Designing an antibody against the CobW C-terminal domain

A glycine, the one residue with no side chain, sits between a lysine and a leucine in a strand of this target, the CobW C-terminal domain of human zinc-regulated GTPase metalloprotein activator 1B. The surrounding strands mix hydrophobic, basic and acidic side chains. The binder is an antibody Fv. All structures and binding effects described here are computed, and nothing has been measured.

Target sequence: IVTITFEVPGNAKEEHLNMFIQNLLWEKNVRNKDNHCMEVIRLKGLVSIKDKSQQVIVQGVHELYDLEETPVSWKDDTERTNRLVLLGRNLDKDILKQLFIATV

Starting antibody: VH: QVQLVQSGAEVKKPGASVKVSCKAFGYTITDYDIHWVRQAPGQGLEWVGWIDPENGITNYAQKFQGRVTMTRDTSISTAYMELSRLRSDDTAVYYCARQDGPTFALGIWGQGTMVTVSS VL: DIQMTQSPSSVSASVGDRVTIACRASESVYGYLNWYQQRPGKAPQLLIYAADDLESGVPSRFSGSGSGTDFTLTINSLQPEDFATYYCQQNDNEPWTFGGGTKLEIK

Predicted structure:
């Protein structure tokens, strides 16, 4: 069991973000370089969703997840960045980061 | 004012258990993971593990697996770490610390609890 | 486990000096490296997260740099209150691990 953390700048498209999370948690079809399924036990993140000014919290435990807008807005004069922390088995940070980049 | 306040010093004999408390003030305890870090006298810092107070999910350093149990009681905004089968080399100051959301680093620390294990 | 090696283990310097402290990880931690200050008898305090981002309230004389395996904490214009032990810590992969510490003594 490992924890990985990564950051990706930019604004995620909500539909693509949902697909990314669902592939990890529901479809369980995301594999590491050894072709083992990545098992995500817990997912937490702070994300910027395209066309939203509010920071969005991502929380997932096993197959359940939620996206919740917070009352905190992104600052206008700073680059927005998405930060995710995943707990699980067979996780590959580089693969997961690349899959998340595709949502931006 | 965000603050973590820990229980007082403990003196134990080898083989006993100790349970240290960490009470959160100024924020909702279920919003952030609580980590435990220890420091033996004159030594550096050693990570023990974390608990997610919202759901009770934990992850422990392998060194402590089977001897440490982290729990919480959200009704009193308190997290706990229990270490069993104590040995003299478990003598340390035990800190709780909150993992901040934006930084994902340990931004708020309790004052520490000295646990002394002596034969 | 990722091993964190700090150097030097101690350093003596004068008020006003520039001090650098090195931290090396046994494998890449990318940018997931934090720095803590611990004054005698006190809990650690976060100084820098994500290798180079200052925590709120930390004086600008502190700076961090590096990525991958090699990281540096720099204190410009050393002040008397900077007498402390400094720890690097990686939060890329669990178990989270700390460097052995660098004790900064002011001459």
């Amino acid at each position: 069991i490992v924890t990985i953390t990564f950051e990706v700048p930019g604004n995620a498209k909500e539909e693509h973000l949902n697909m990314f999370i669902q592939n990890l948690l529901w479809e369980k079809n995301v594999r590491n370089k050894d072709n083992h399924c990545m098992e995500v036990i817990r997912l937490k993140g702070l994300v910027s969703i395209k066309d939203k000014s509010q920071q969005v919290i991502v929380q997932g435990v096993h197959e359940l997840y939620d996206l919740e807008e917070t009352p905190v807005s992104w600052k206008d004069d700073t680059e927005r960045t998405n930060r995710l922390v995943l707990l699980g088995r067979n996780l590959d940070k580089d693969i997961l980061k690349q899959l998340f980049i595709a949502t931006v | 004012q965000v603050q973590l306040v820990q229980s007082g010093a403990e003196v134990k004999k080898p083989g006993a258990s100790v349970k240290v408390s960490c009470k959160a003030f100024g924020y909702t305890i279920t919003d952030y993971d609580i980590h435990w870090v220890r420091q033996a006298p004159g030594q550096g810092l050693e990570w023990v593990g974390w608990i997610d107070p919202e759901n009770g999910i934990t992850n422990y350093a392998q060194k402590f697996q089977g001897r440490v149990t982290m729990t919480r009681d959200t009704s009193i905004s308190t997290a706990y770490m229990e270490l069993s089968r104590l040995r003299s080399d478990d003598t340390a100051v035990y800190y709780c610390a909150r993992q901040d959301g934006p930084t994902f680093a340990l931004g708020i620390w309790g004052q520490g609890t000295m646990v002394t294990v002596s034969s | 486990d990722i091993q964190m090696t700090q150097s030097p283990s101690s350093v003596s310097a004068s008020v006003g000096d520039r001090v650098t402290i090195a931290c090396r990880a046994s494998e890449s931690v990318y940018g997931y490296l934090n720095w803590y200050q611990q004054r005698p008898g006190k809990a650690p305090q976060l100084l820098i997260y994500a290798a180079d981002d200052l925590e709120s309230g930390v004086p600008s004389r502190f700076s961090g740099s590096g990525s991958g395996t090699d990281f540096t904490l720099t204190i410009n214009s050393l002040q008397p209150e900077d007498f402390a032990t400094y720890y690097c810590q990686q939060n890329d992969n669990e178990p989270w691990t700390f460097g052995g510490g660098t004790k900064l003594e002011i001459k």

Residues are numbered sequentially along each chain, not by an antibody numbering scheme. Each round alters the current lead, the best design so far. At first this is the starting antibody, for which no reliable binding pose is predicted.

1. What happens with heavy-chain E54→Y/P102→Y and light-chain D92→Y/E94→S? Predicted binding stays just as poor. The substitutions remove acidic side chains and add tyrosines across CDR-H2, CDR-H3 and CDR-L3. Tyrosine is common in antibody interfaces, but here no dependable pose emerges from which to read contacts. The starting antibody remains the current lead.

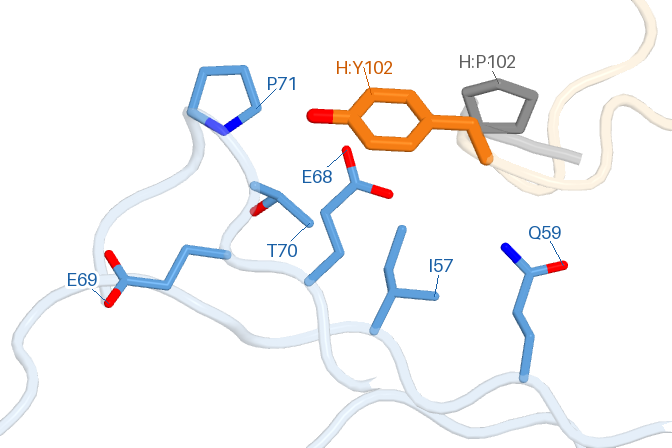
Heavy-chain P102→Y is shown with the old binder laid onto the new pose, the old side chain in gray, the new one in orange, and target residues including I57, Q59, E68 and T70 in blue. Throughout, dashed lines are the polar contacts of just the one model drawn; some don't hold up in repeat predictions, and the text doesn't count them.

2. How does light-chain A50→Y fare? It is an equally poor predicted binder. A large aromatic side chain replaces a methyl group in CDR-L2, yet the antibody's placement is as uncertain as before. The substitution is dropped.

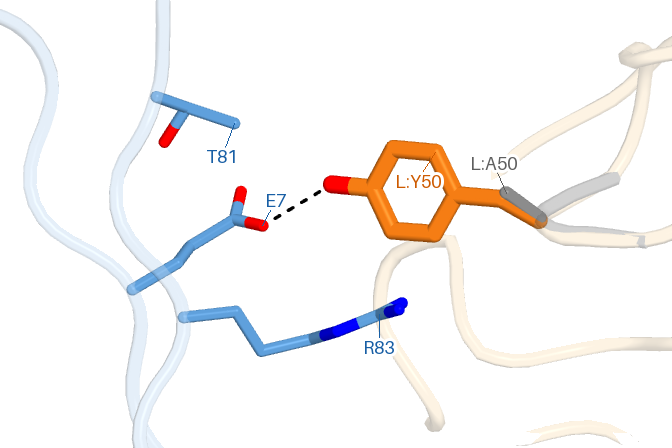
Light-chain A50→Y appears with target E7, T81 and R83, the old binder overlaid on the new pose.

3. What does heavy-chain I57→L do? Computed binding is unchanged and still poor. This CDR-H2 substitution moves a branch point while preserving size and hydrophobicity, and neither version settles convincingly on the target. Isoleucine stays.

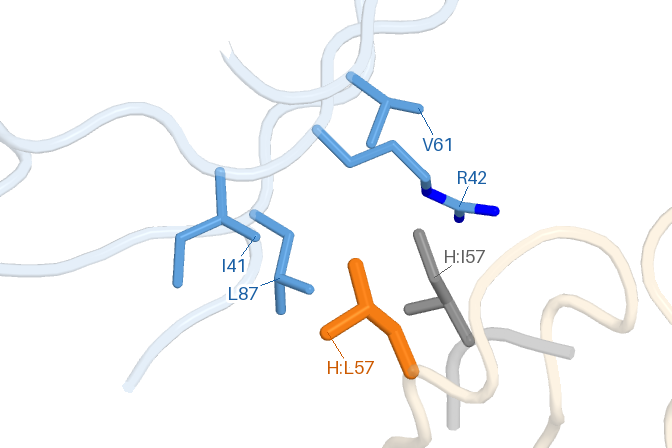
Heavy-chain I57→L is drawn with target I41, R42, V61 and L87.

4. What follows from heavy-chain F104→W? Computed binding goes up. The antibody now has a credible pose, in which this CDR-H3 tryptophan rests against target K44, G45, L46, R83 and V85. Target G45 plausibly leaves a hollow among its longer neighbors, and the broad indole ring may fill it better than phenylalanine can. As the only substitution, it earns the credit and enters the current lead.

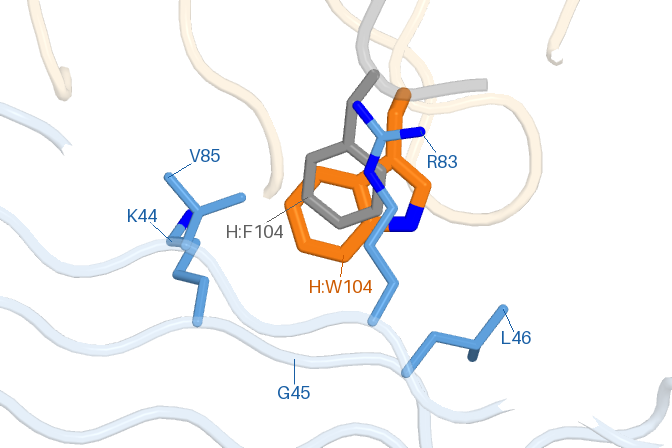
Heavy-chain F104→W is shown among target K44, G45, L46, R83 and V85.

5. How does the complex respond to heavy-chain Q99→E with light-chain Y30→R/W96→Y? The set is predicted to stabilize it. None of the old residues holds a lasting contact with the target. Now heavy-chain E99 in CDR-H3 forms a salt bridge with target K44, and light-chain R30 in CDR-L1 lies against target E7 and pairs with its charge. Light-chain Y96 in CDR-L3 only grazes target R83. Charge complementarity is the likely reason for the gain, though the separate contributions are unknown. All three substitutions carry forward.

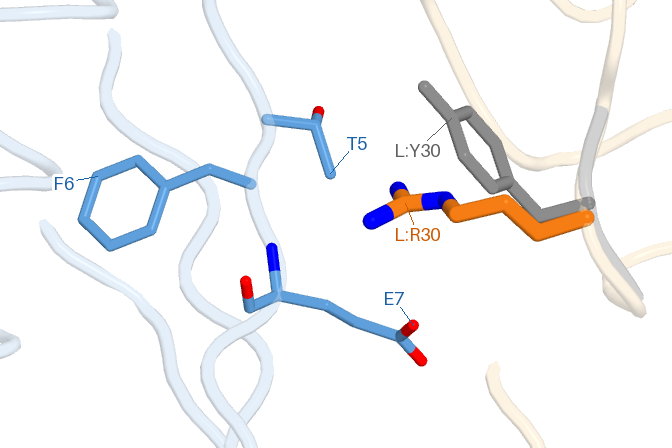
Light-chain Y30→R appears beside target T5, F6 and E7, the old binder overlaid on the new pose.

6. What is the effect of heavy-chain P102→I? The result is a better predicted binder. Proline at this CDR-H3 position merely brushes target L46, Q55 and V72, whereas isoleucine packs against L46, T70 and V72. Its branched hydrocarbon seems to suit this largely nonpolar patch, and losing proline may also free the loop's backbone. Other contacts shift: heavy-chain W50 meets target L87, heavy-chain W104 leaves target L46, and light-chain R30 hydrogen-bonds to target T5 while nearing the like charge of target R83. The isoleucine is kept.

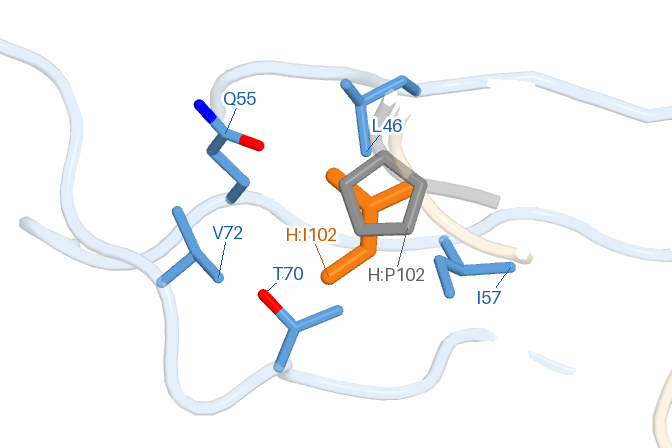
Heavy-chain P102→I is drawn with target L46, Q55, I57, T70 and V72.

7. What comes of heavy-chain T28→D/D100→E/W104→F with light-chain R30→F? Computed binding goes down sharply. Light-chain F30 gives up the arginine's hydrogen bond to target T5 and its packing on E7, and only skims target K93. Light-chain Y32 loses its hydrogen bond to target E7 and turns to T5 and the backbone of F6. Heavy-chain F104 touches the same residues as tryptophan, though its smaller ring may cover them less fully, while heavy-chain positions 28 and 100 have no steady contact in either form. The disturbance around target E7 and the smaller ring are both plausible causes. The current lead is unchanged.

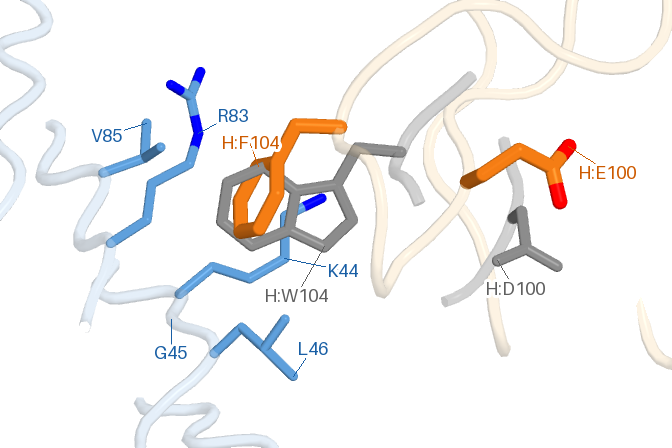
Heavy-chain W104→F/D100→E is shown with target K44, G45, L46, R83 and V85.

8. How does heavy-chain W104→V fare alongside light-chain D53→K/E94→R? This is a far poorer predicted binder, with no trustworthy pose. In the current lead, heavy-chain W104 covers the patch around target G45, light-chain D53 forms a salt bridge with target K75, and light-chain E94 packs against and hydrogen-bonds to target T3. Valine is probably too small to stand in for the ring, and the charge reversals could upset both polar contacts. Any of these might account for the loss, and none is retained.

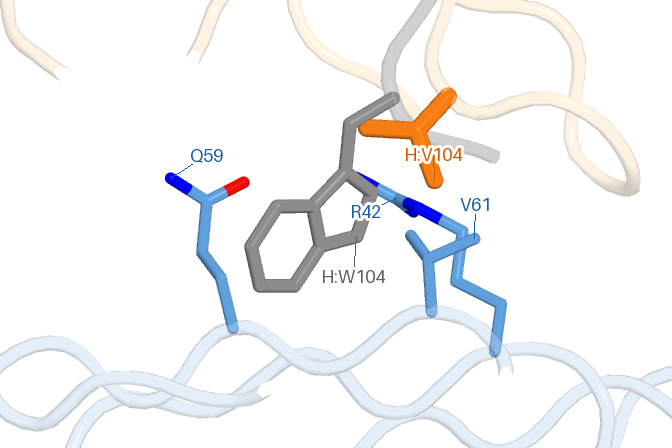
Heavy-chain W104→V appears with target R42, Q59 and V61, the old binder overlaid on the new pose.

9. What happens with heavy-chain D100→E/T103→S and light-chain D92→K? They are predicted to destabilize the complex greatly. Heavy-chain position 100 still has no steady partner, and position 103 loses a faint touch on target R83. In CDR-L3, light-chain K92 turns marginal contacts with target T5 and R83 into backbone hydrogen bonds, but brings its positive charge near target K93. Light-chain R30 moves from target T5 to T81, and heavy-chain I57 comes off target I41. Repulsion and lost packing may contribute, but with gains as well as losses, the contacts do not clearly explain so large a drop. The set is discarded.

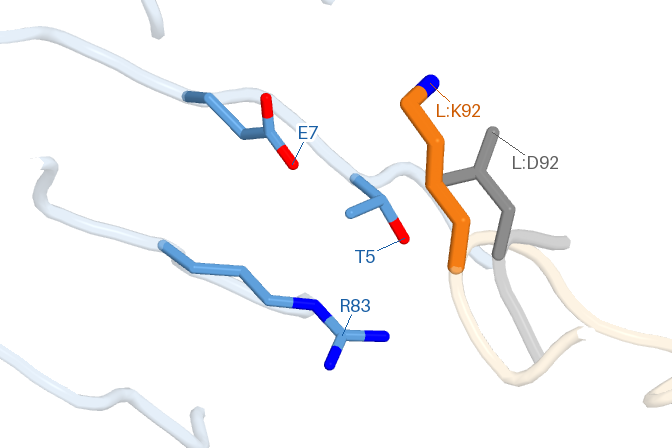
Light-chain D92→K is drawn with target T5, E7 and R83.

10. What do heavy-chain Y32→H/G101→R and light-chain N93→E do? Computed binding goes up. Heavy-chain G101 in CDR-H3 scarcely reaches target I57, while the arginine lies along it and forms a salt bridge with target E68. A long aliphatic stem with a charged tip suits such neighbors. Heavy-chain position 32 makes no lasting contact before or after, and light-chain position 93 loses a slight touch on target T5. The arginine is thus the likeliest contributor, although it is not tested alone. All three join the current lead.

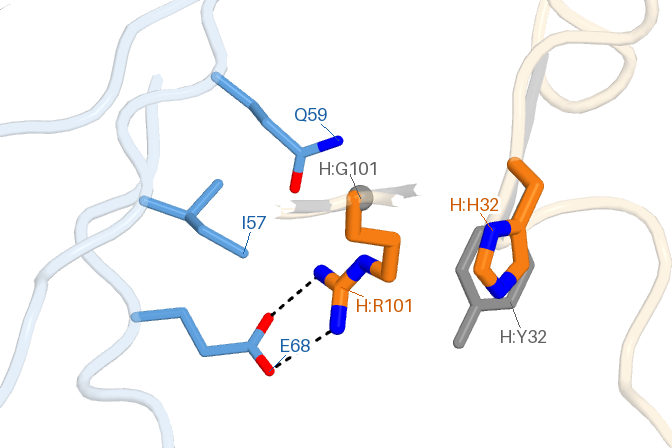
Heavy-chain G101→R/Y32→H is shown with target I57, Q59 and E68.

11. What follows from heavy-chain T58→L with light-chain Y32→I/N91→A? The antibody becomes a much poorer predicted binder. Light-chain Y32 in CDR-L1 packs against target E7 and R83 and hydrogen-bonds to E7. Isoleucine packs against target T5 and R83 but has no hydroxyl to offer. Light-chain position 91 loses its backbone hydrogen bond to target R83 and just grazes T5, and heavy-chain position 58 loses a glancing contact with target L87. New backbone hydrogen bonds form nearby, but apparently do not make up for the original polar network. The current lead stands.

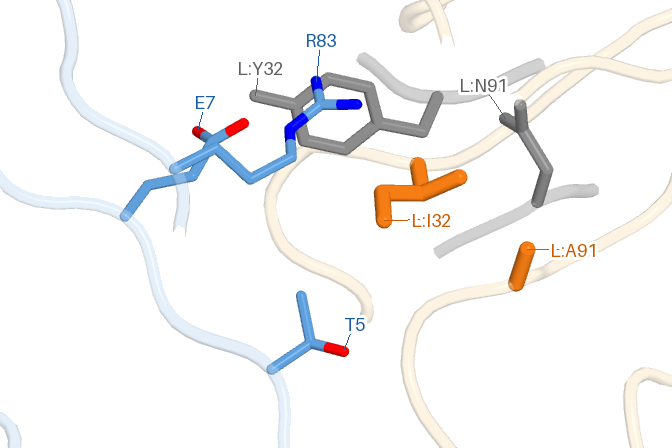
Light-chain Y32→I/N91→A appears with target T5, E7 and R83.

12. How does the complex respond to heavy-chain R101→G/W104→F with light-chain R30→Y? Computed binding falls steeply, and the pose becomes unreliable. Each substitution restores a starting residue. Together they remove the arginines that pair with target E68 and E7 and shrink the ring over target G45. This suggests that the three side chains matter as a group, without showing the share of each. The reversions are not kept.

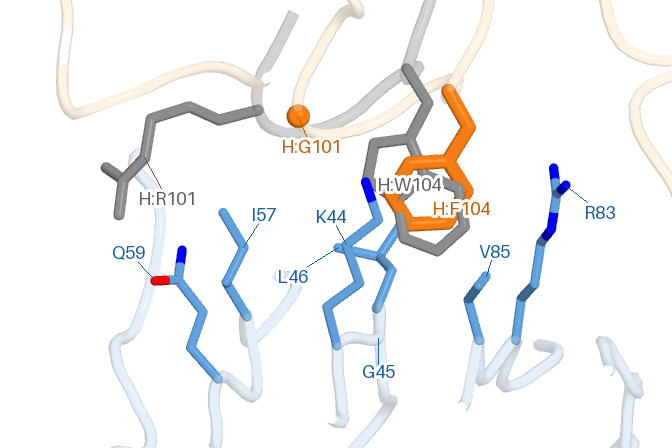
Heavy-chain W104→F/R101→G is drawn with target residues including K44, G45, I57 and R83.

13. What is the effect of heavy-chain I29→F/E54→K with light-chain G31→K/D92→K? The design is a slightly better predicted binder. Heavy-chain K54 in CDR-H2 gains a faint contact with target Q59, while heavy-chain position 29 and light-chain position 31 still lack steady partners. Light-chain K92 brushes target T5 and R83, as the aspartate does. Light-chain R30 loses its hydrogen bond to target T5 but also moves away from the like charge of R83. These contacts offer no clear explanation for the small gain. All four substitutions carry forward, so light-chain D92→K, also part of round 9, is tolerable in at least this setting.

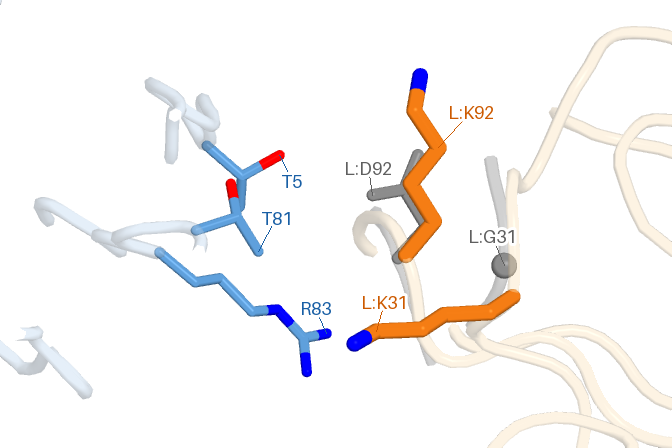
Light-chain D92→K/G31→K is shown with target T5, T81 and R83.

14. What comes of heavy-chain I102→Q/W104→E with light-chain Y32→D? The combination is predicted to destabilize the complex severely. Heavy-chain Q102 stays against target L46 and hydrogen-bonds to T70, but loses V72. Heavy-chain E104 forms salt bridges with target K44 and R83 while giving up the packing on G45 and V85. Light-chain D32 also pairs with target R83, but puts a negative charge beside target E7, where tyrosine supplies a hydrogen bond. The new salt bridges probably cannot repay the lost nonpolar contact, the repulsion and the cost of stripping water from charged groups. The substitutions are dropped.

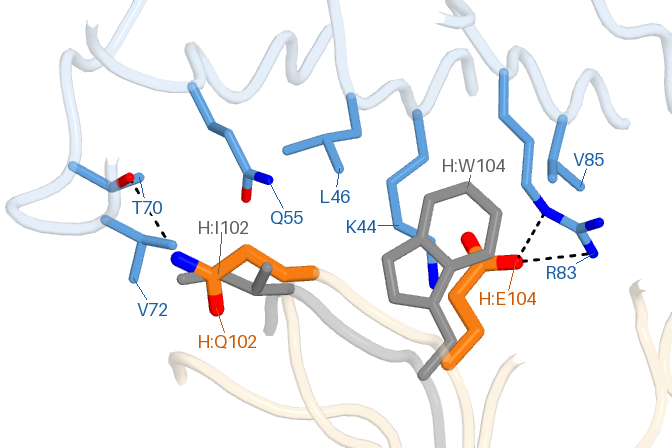
Heavy-chain I102→Q/W104→E appears with target residues including K44, L46, T70, V72 and R83.

The best design is the one from round 13, a far better predicted binder than the start, with a confidently modelled interface. It carries heavy-chain I29→F/Y32→H/E54→K/Q99→E/G101→R/P102→I/F104→W and light-chain Y30→R/G31→K/D92→K/N93→E/W96→Y.

Final antibody: VH: QVQLVQSGAEVKKPGASVKVSCKAFGYTFTDHDIHWVRQAPGQGLEWVGWIDPKNGITNYAQKFQGRVTMTRDTSISTAYMELSRLRSDDTAVYYCAREDRITWALGIWGQGTMVTVSS VL: DIQMTQSPSSVSASVGDRVTIACRASESVRKYLNWYQQRPGKAPQLLIYAADDLESGVPSRFSGSGSGTDFTLTINSLQPEDFATYYCQQNKEEPYTFGGGTKLEIK

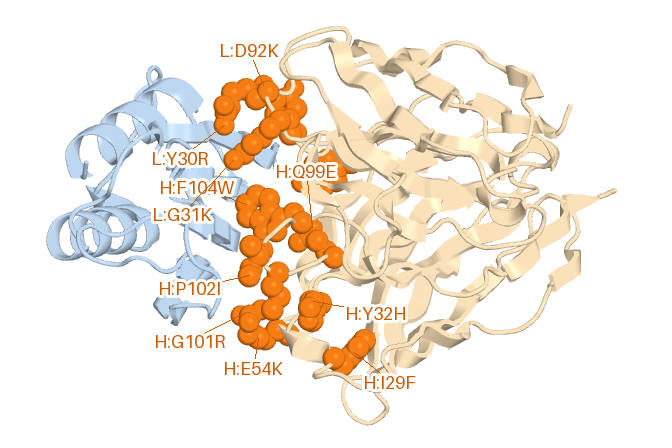
The whole final complex is shown with the target in pale blue, the binder in pale orange, and side chains that differ from the start as orange spheres.

Against this target, the predictions favor a hydrophobic center supplied by CDR-H3. Heavy-chain position 104 calls for tryptophan over target G45, among K44, R83 and V85, and heavy-chain position 102 for a branched nonpolar side chain against target L46, T70 and V72. These choices have the firmest support, since each improves computed binding as a single substitution.

Around that center, the modelled interface favors matched charges. Acidic heavy-chain D33, D52 and E99 meet the basic patch of target R42 and K44, and light-chain D53 meets target K75. Arginines at heavy-chain 101 and light-chain 30 pair with target E68 and E7, respectively. Light-chain Y32 hydrogen-bonds to target E7, light-chain N91 makes a backbone hydrogen bond to target R83, and light-chain E94 and heavy-chain N59 bond to target T3. Heavy-chain W50 and I57 add packing around target I41, R42 and V61.

The predictions disfavor shrinking the tryptophan, making the hydrophobic center polar even when salt bridges result, removing the light-chain partners of target E7, and reversing the charges that face target K75 and T3. These warnings come from combined substitutions, so the cost of each alone remains uncertain.